# Fitting a nanobody to an acidic helix on a bacterial dehydratase

A helix that sets carboxylates beside leucines poses an awkward problem: a binder must cover the nonpolar side chains without stripping water from charges it cannot pair. Such was the site on this target, a putative bacterial pterin-4-alpha-carbinolamine dehydratase. All structures and binding effects described here came from computation rather than measurement.

Target sequence: MDKLSKPAILENLDLLEKGWTYSDEFIQKEFIFKDFVQAFSFMTAIASEAEKMNHHPNWENVYNKVNIALNTHDVGGVSLKDFELATHIDLIAKNYTN

Starting nanobody: EVQLVESGGGLVQAGGSLRLSCAASGRIDGRWVMGWFRQAPGKERTFVARITLRRGTTYYADSVKGRFTISRDNAKNTVYLQMNSLKPEDTAIYYCAAREITLDVDYYPYWGQGTQVTVSS

In silico complex, binder last:
């Protein structure tokens, strides 16, 4: 598992849905839901996928907002595993588009 | 399994324009990047421009920025390089290249045969 260069990270954002950005060795996105229950259900669905991958997000939730930041501690930056999880997160989010 | 075929090269006077095309076949899709490189006689091959196929994000070498435009037509599986304000130093063999987006940005496993561009003064 290799740390991606900044050019590679910026290029691979092309695979993700809009809203993902790169900053401070993380790729990050804010998700906004109808209410707290939907936000929490979203996080619960992600938790299942993260556990299967053994790769877990750095995230926070305030009411209907979930901020997700991904990186790979072992390499001190962003790896392709972060993009893999981000892809799953984007797919899960589609179940909640109002 | 991926094949790339360039066309559109030729002889042009300084200040003129040319449009290169690269037709791709095989398993290229939106998870790929296509680009142009060039090699002048006796010099190493250098990056010119690249484009991501899903969203069409473009990247250019500083030496061509503002003069060259890369574009794609996904329906035709074709990438173009519009070269304007050509200079004698743009004289080179131009190669089309392709890679999956997850590969290193400097590593292209697939290359075309090249097309000659000659800019006379």
């Amino acid at each position: 598992m290799d740390k991606l260069s900044k050019p590679a990270i910026l290029e691979n954002l092309d695979l993700l849905e809009k809203g993902w950005t790169y900053s401070d060795e993380f790729i990050q996105k804010e998700f906004i839901f109808k209410d707290f229950v939907q936000a929490f259900s979203f996080m619960t669905a992600i938790a299942s996928e993260a556990e299967k991958m053994n790769h877990h997000p750095n995230w926070e939730n305030v009411y209907n907002k979930v901020n997700i930041a991904l990186n790979t501690h072992d390499v001190g930056g962003v790896s392709l595993k972060d993009f893999e999880l981000a892809t799953h997160i984007d797919l899960i989010a589609k179940n909640y588009t109002n | 399994e991926v094949q790339l075929v360039e066309s559109g090269g030729g002889l042009v006077q300084a200040g003129g324009s040319l449009r290169l095309s690269c037709a791709a076949s095989g398993r290229i899709d939106g998870r790929w990047v296509m680009g142009w490189f060039r090699q002048a006689p006796g010099k190493e091959r250098t990056f010119v421009a690249r484009i991501t196929l899903r969203r069409g994000t473009t990247y250019y070498a500083d030496s061509v920025k503002g003069r060259f435009t890369i574009s794609r037509d996904n329906a035709k599986n074709t990438v173009y390089l519009q070269m304007n304000s050509l200079k004698p130093e743009d004289t080179a063999i131009y190669y089309c290249a392709a890679r999956e987006i997850t590969l290193d940005v400097d590593y292209y496993p697939y290359w075309g045969q090249g097309t000659q561009v000659t800019v006379s003064s």

Numbering runs sequentially along each chain, not by an antibody scheme, and every substitution was in the binder. Initially, the binder's Arg50 and Arg99 paired with the target's Glu11, while CDR2 gathered around the target's Asp14 and the loop beyond it. CDR1 and CDR3 shared the target's Leu15, and CDR3 also reached its Pro7, Ala8, Asn12 and Leu80.

## Thr52Gln

The bottom line on Thr52Gln was much poorer predicted binding. The threonine had nestled against the target's Asp14 and hydrogen-bonded to it, whereas the variant could not be placed reliably. Glutamine can also donate hydrogen bonds, but was probably too long for this space.

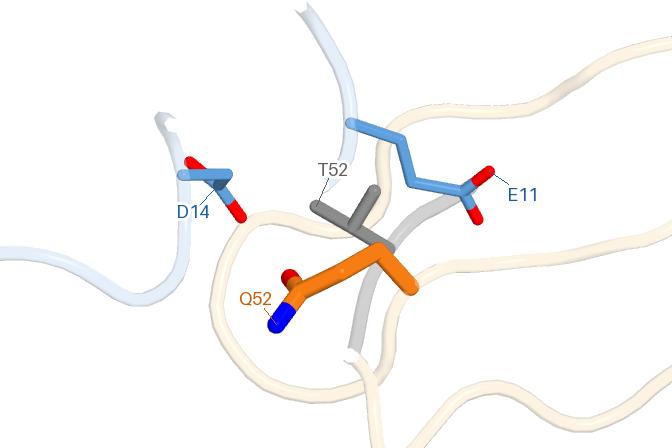
Thr52Gln near the target's Glu11 and Asp14, with the old side chain gray, the new one orange and target residues blue. These views use one predicted model apiece and draw its polar contacts as dashes; some don't hold up in repeat predictions, and the text doesn't count them.

## Thr52Ser, Leu53Trp, Ile101Phe and Tyr107Asp

Modelling this set gave severely impaired binding and no dependable pose. The binder's Leu53 and Tyr107 had made no lasting contact, but its Ile101 had covered the target's Glu11 and Leu15. Phenylalanine may have crowded that spot, or serine missed threonine's methyl beside Asp14; the effects were inseparable.

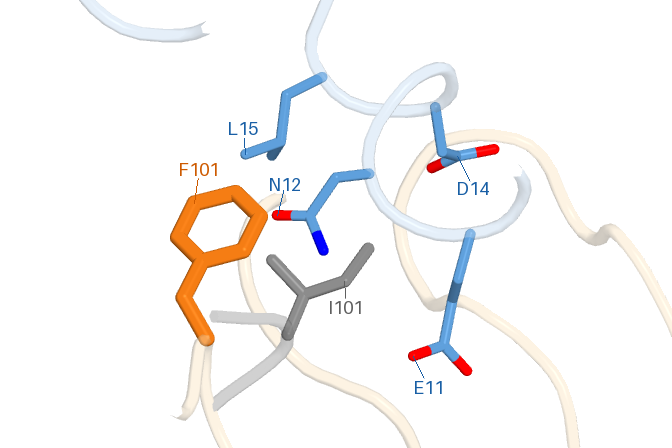
Ile101Phe laid onto the earlier pose, with the target's Glu11, Asn12, Asp14 and Leu15.

## Val33Tyr, Arg50Lys, Arg54Tyr and Tyr59Val

With these introduced, predicted affinity fell steeply, leaving the docking uncertain. The binder's Val33, Arg50 and Tyr59 had all bordered the target's Glu11, and its Arg54 had bridged to the target's Glu17. Both patches changed together, so no single culprit emerged.

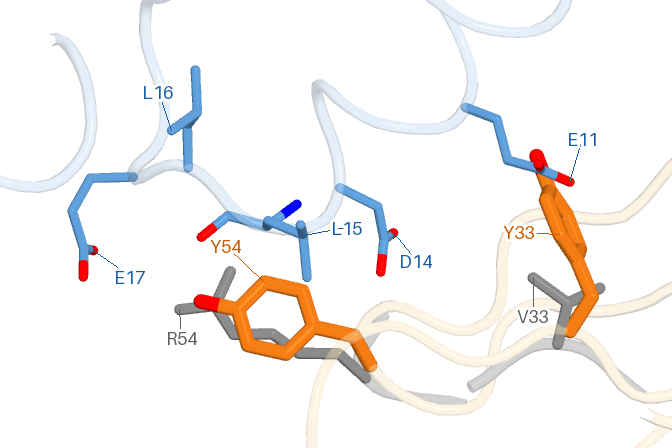
Arg54Tyr and Val33Tyr laid onto the earlier pose, with the target's Glu11 and Asp14 through Glu17.

## Val33His, Thr52Tyr, Tyr59Asn and Thr102Asn

This combination greatly weakened predicted binding, and no convincing complex formed. Rings replaced small side chains against the target's Glu11 and Asp14, so crowding was plausible, although the other two substitutions could have contributed.

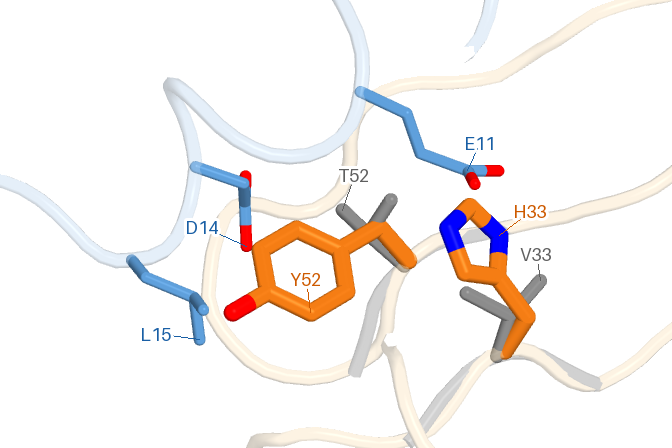
Thr52Tyr and Val33His laid onto the earlier pose, with the target's Glu11, Asp14 and Leu15.

## Arg54Tyr, Tyr59Trp, Arg99His and Thr102Ser

The net prediction here was improved binding, and this design became the running best. The binder's Trp59 lay against the target's Leu10 and Glu11, which tyrosine had only grazed. Its His99 hydrogen-bonded to Glu11 in place of a salt bridge, and its Ser102 took over from Ile101 the backbone hydrogen bond to the target's Asn12, while Leu103 took over contact with the target's Leu80. The binder's Tyr54, however, gave up arginine's polar network and merely brushed Asp14. The gain belonged to the set as a whole.

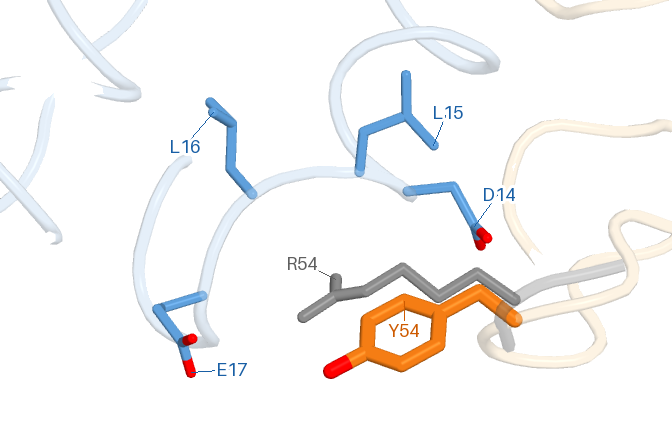
Arg54Tyr beside the target's Asp14, Leu15, Leu16 and Glu17.

## Thr57Asn

The model showed essentially unaltered binding for Thr57Asn, which was not kept. Asparagine's amide hydrogen-bonded to the target's Asp14 as the hydroxyl had, suggesting that either small donor would serve.

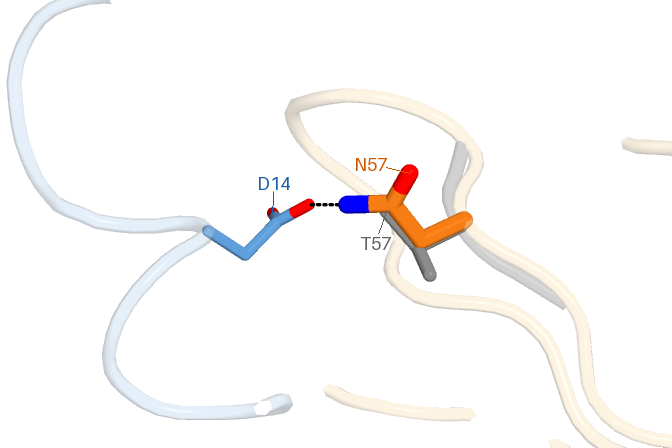
Thr57Asn beside the target's Asp14.

## Ser102Thr

With threonine restored, predicted affinity fell. The serine's backbone hydrogen bond to the target's Asn12 gave way to glancing contact with Ala8 and Asn12. Branching close to the main chain probably shifted the loop, so serine stayed.

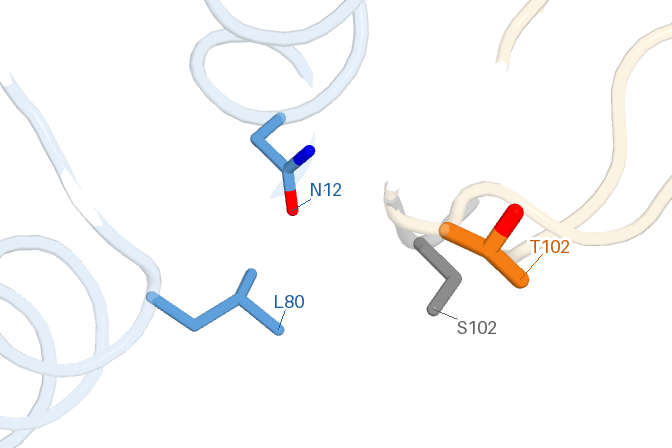
Ser102Thr with the target's Asn12 and Leu80.

## Arg31Tyr, Arg50Gly, Ile101Val and Ser102Met

These substitutions sharply weakened predicted binding and left no trustworthy pose. Glycine could not maintain the salt bridge to the target's Glu11, and both binder residues covering the target's Leu15, at 31 and 101, changed too. Any of the four might have mattered.

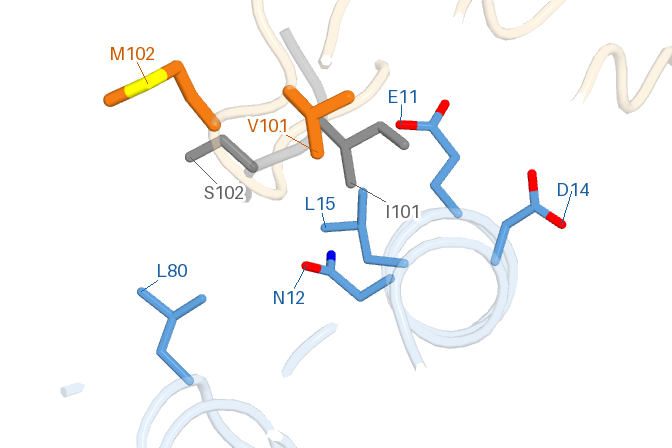
Ile101Val and Ser102Met with the target's Glu11, Asn12, Asp14, Leu15 and Leu80.

## Trp59Thr

The verdict on Trp59Thr was far poorer predicted binding. Threonine lost the indole's hold on the target's Leu10 and Glu11, and the bond from the binder's Ser102 to the target's Asn12 also vanished. The broad ring apparently helped seat the whole interface.

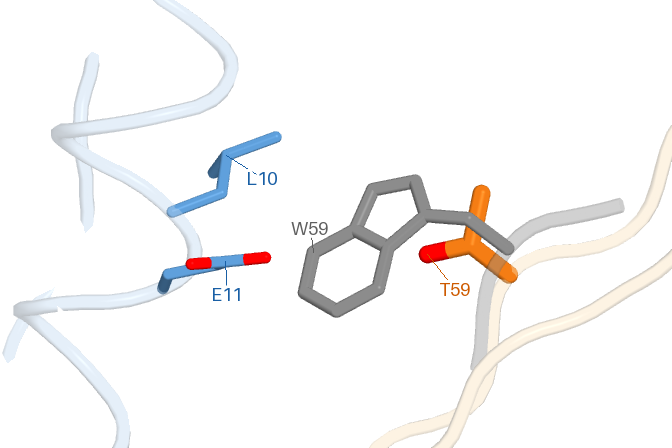
Trp59Thr with the target's Leu10 and Glu11.

## Leu103Asp

Modelling Leu103Asp gave improved binding, making it the running best. Aspartate rested against the target's Leu80 just as leucine had. A carboxylate is no natural partner for leucine, and the contacts did not explain the gain.

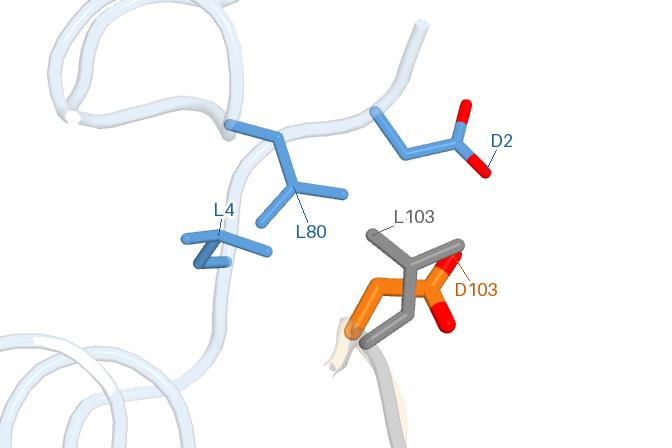
Leu103Asp with the target's Asp2, Leu4 and Leu80.

## Gly30Ser, Thr52Ile, Gly56Arg and Val105Leu

With this group introduced, predicted affinity dropped sharply and the pose became unreliable. Isoleucine removed a hydroxyl that had bonded to the target's Asp14, and leucine added bulk where valine had fitted against the target's Pro7, Ala8 and Glu11. Replacing the glycines may also have strained the loops.

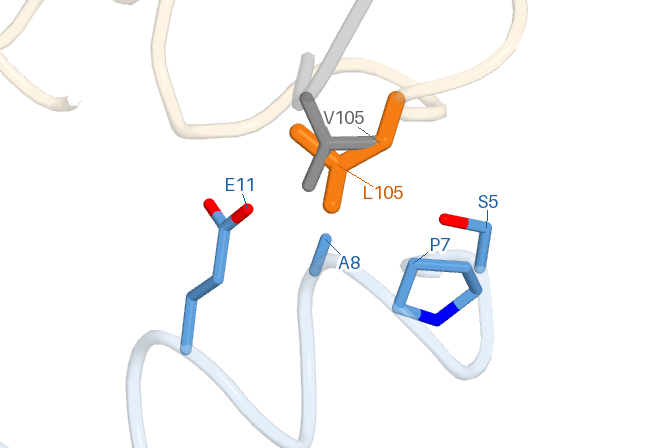
Val105Leu with the target's Ser5, Pro7, Ala8 and Glu11.

## Tyr54Arg

Tyr54Arg strengthened predicted binding and joined the running best. Where tyrosine had skimmed the target's Asp14, arginine hydrogen-bonded to the backbone of Asp14, Leu15 and Leu16 and formed a salt bridge with Glu17. The binder's Arg55 also gained contact with the target's Lys18. Carbonyls exposed at a helix end suit a guanidinium, so the earlier gain had probably come despite the tyrosine.

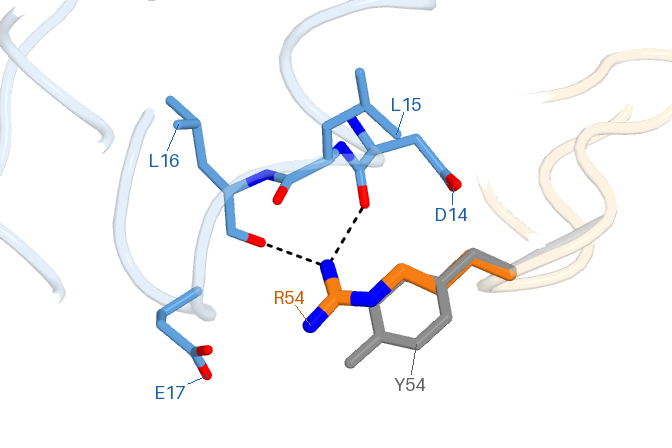
Tyr54Arg with the target's Asp14, Leu15, Leu16 and Glu17.

## Arg50Lys

The upshot of Arg50Lys was little change in predicted binding, and arginine stayed. Lysine preserved the salt bridge to the target's Glu11, although the binder's Arg54 lost its bond to the target's Leu15 backbone. Positive charge seemed to be the main requirement at 50.

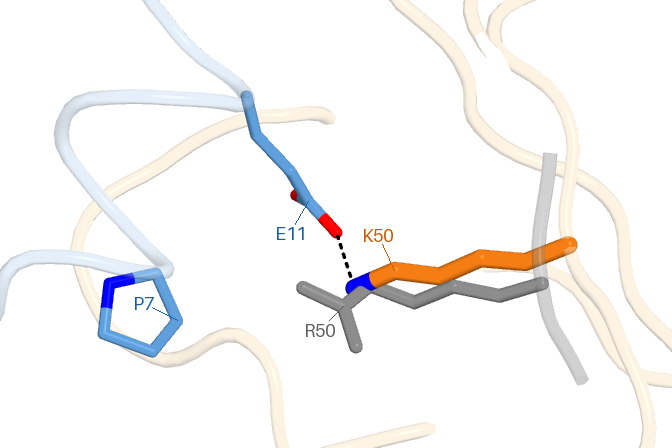
Arg50Lys with the target's Pro7 and Glu11.

## Asp103Pro

The model returned heavily impaired binding for Asp103Pro. Proline still touched the target's Leu80, so the contacts offered no explanation. Its ring restricts the backbone and removes an amide hydrogen, which may have disturbed CDR3.

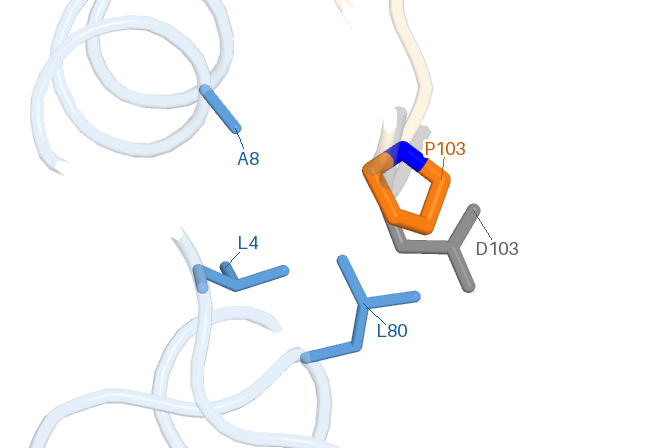
Asp103Pro with the target's Leu4, Ala8 and Leu80.

## Arg31Lys, Val33Arg, Thr57Val and Ile101Leu

With these in place, predicted affinity plunged, and no pose was credible. Arginine might seem a good partner for the target's Glu11, but perhaps lacked room in valine's place. A donor to the target's Asp14 and the side chains covering its Leu15 changed as well, obscuring the cause.

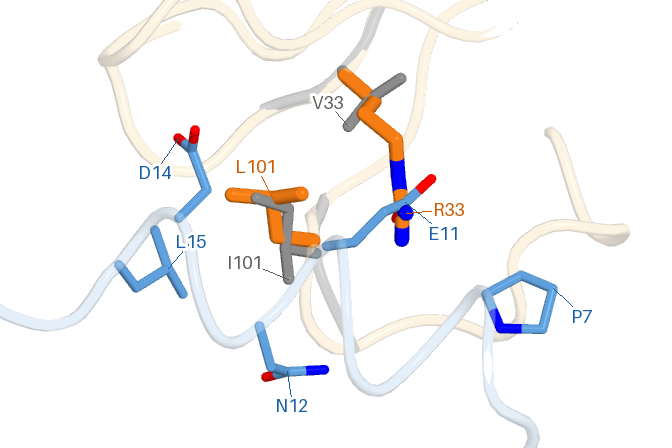
Ile101Leu and Val33Arg laid onto the earlier pose, with the target's Pro7, Glu11, Asn12, Asp14 and Leu15.

## Gly30Ala, Arg54Lys, Thr57Val and Ser102Phe

This set weakened predicted binding. The binder's Lys54 kept a bond to the target's Leu15 backbone but lost the rest of arginine's polar network, and its Val57 could not hydrogen-bond to the target's Asp14. Those losses plausibly outweighed the binder's Phe102, which retained the backbone bond to the target's Asn12 and reached Leu80.

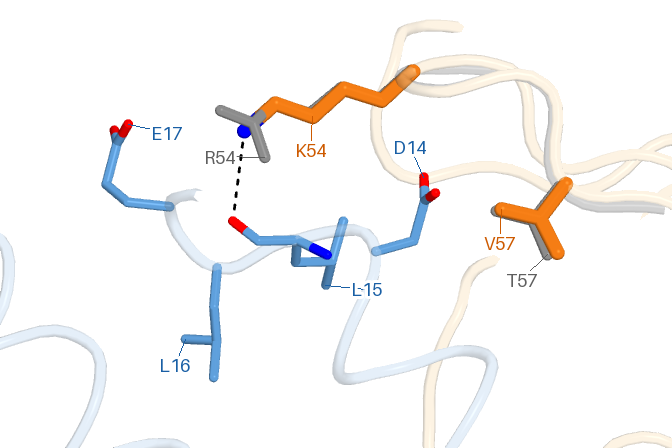
Arg54Lys and Thr57Val with the target's Asp14, Leu15, Leu16 and Glu17.

## Arg54Ala

For Arg54Ala, the prediction came down to poorer binding. Alanine only grazed the target's Asp14, forfeiting the backbone hydrogen bonds and the Glu17 salt bridge. This echoed the comparison with tyrosine.

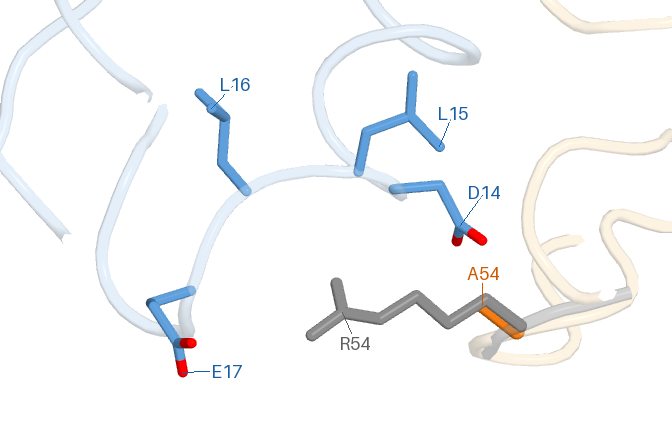
Arg54Ala with the target's Asp14, Leu15, Leu16 and Glu17.

## Ile101Arg

Modelling Ile101Arg gave greatly impaired binding. Arginine left the target's Glu11, stayed on Asn12 and Leu15, and stretched to Leu80, Phe83 and Thr87, hydrogen-bonding to the last. Meanwhile the binder's Thr52 and Arg54 lost their hydrogen bonds to the target's Asp14, and its Arg31 left Leu15. The new contacts apparently came at the cost of pulling the binder out of register.

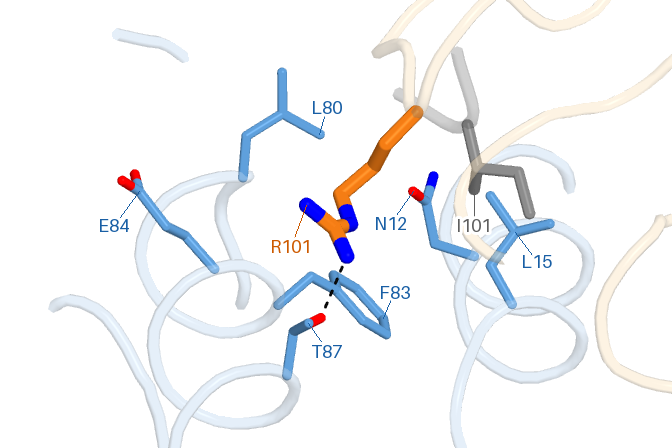
Ile101Arg, with the old binder laid onto the new pose, beside the target's Asn12, Leu15, Leu80, Phe83, Glu84 and Thr87.

## Gly30Thr

With Gly30Thr introduced, predicted affinity held roughly steady, and glycine was retained. Both residues made only marginal contact with the target's Leu15, as expected at the rim of an interface.

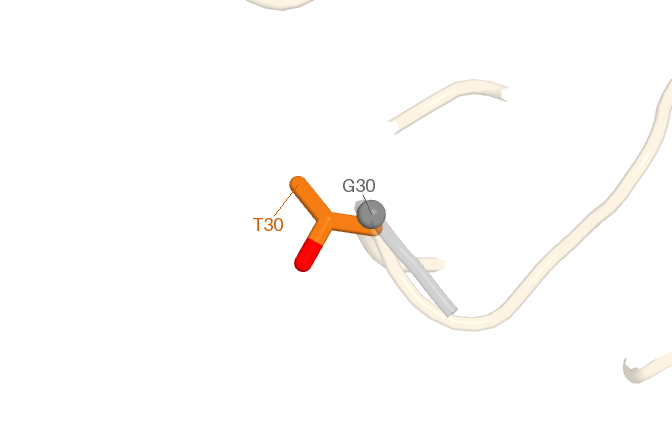
Gly30Thr, with no target residue close enough to be drawn.

## What this target wants

The best design carried Tyr59Trp, Arg99His, Thr102Ser and Leu103Asp, with Arg54 restored. It had a confidently modelled interface and far better predicted binding than the start.

Final nanobody: EVQLVESGGGLVQAGGSLRLSCAASGRIDGRWVMGWFRQAPGKERTFVARITLRRGTTWYADSVKGRFTISRDNAKNTVYLQMNSLKPEDTAIYYCAAHEISDDVDYYPYWGQGTQVTVSS

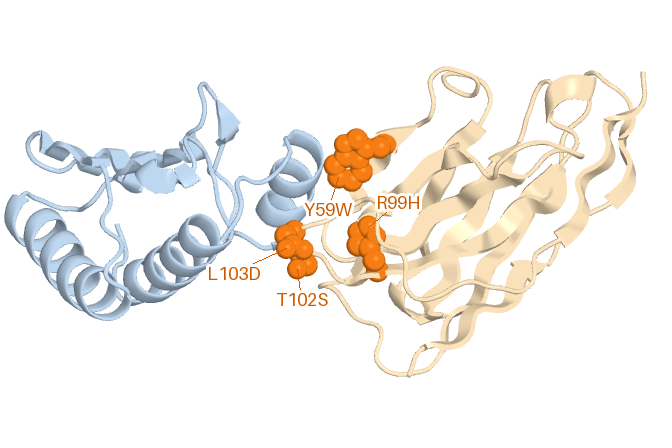
The final complex, with the target pale blue, the binder pale orange and side chains that differ from the start as orange spheres.

The predictions favored a binder with arginine at 54 for the target's helix end and Glu17, a cation at 50 for the target's Glu11, and tryptophan at 59 across the target's Leu10 and Glu11. They favored small donors around the target's Asp14: threonine at binder position 52, and threonine or asparagine at 57. In CDR3, they supported isoleucine at 101 against the target's Leu15, serine over threonine at 102 and, for unclear reasons, aspartate at 103. The binder's His99 was never tested alone.

The substitutions to avoid were those that lengthened 52, shrank 59, removed arginine from 54, or put arginine at 101 or proline at 103. Extra bulk at 33 was also suspect, though only tried in combination. Overall, the models preferred precisely placed polar partners for the target's acids, framed by snug nonpolar contacts.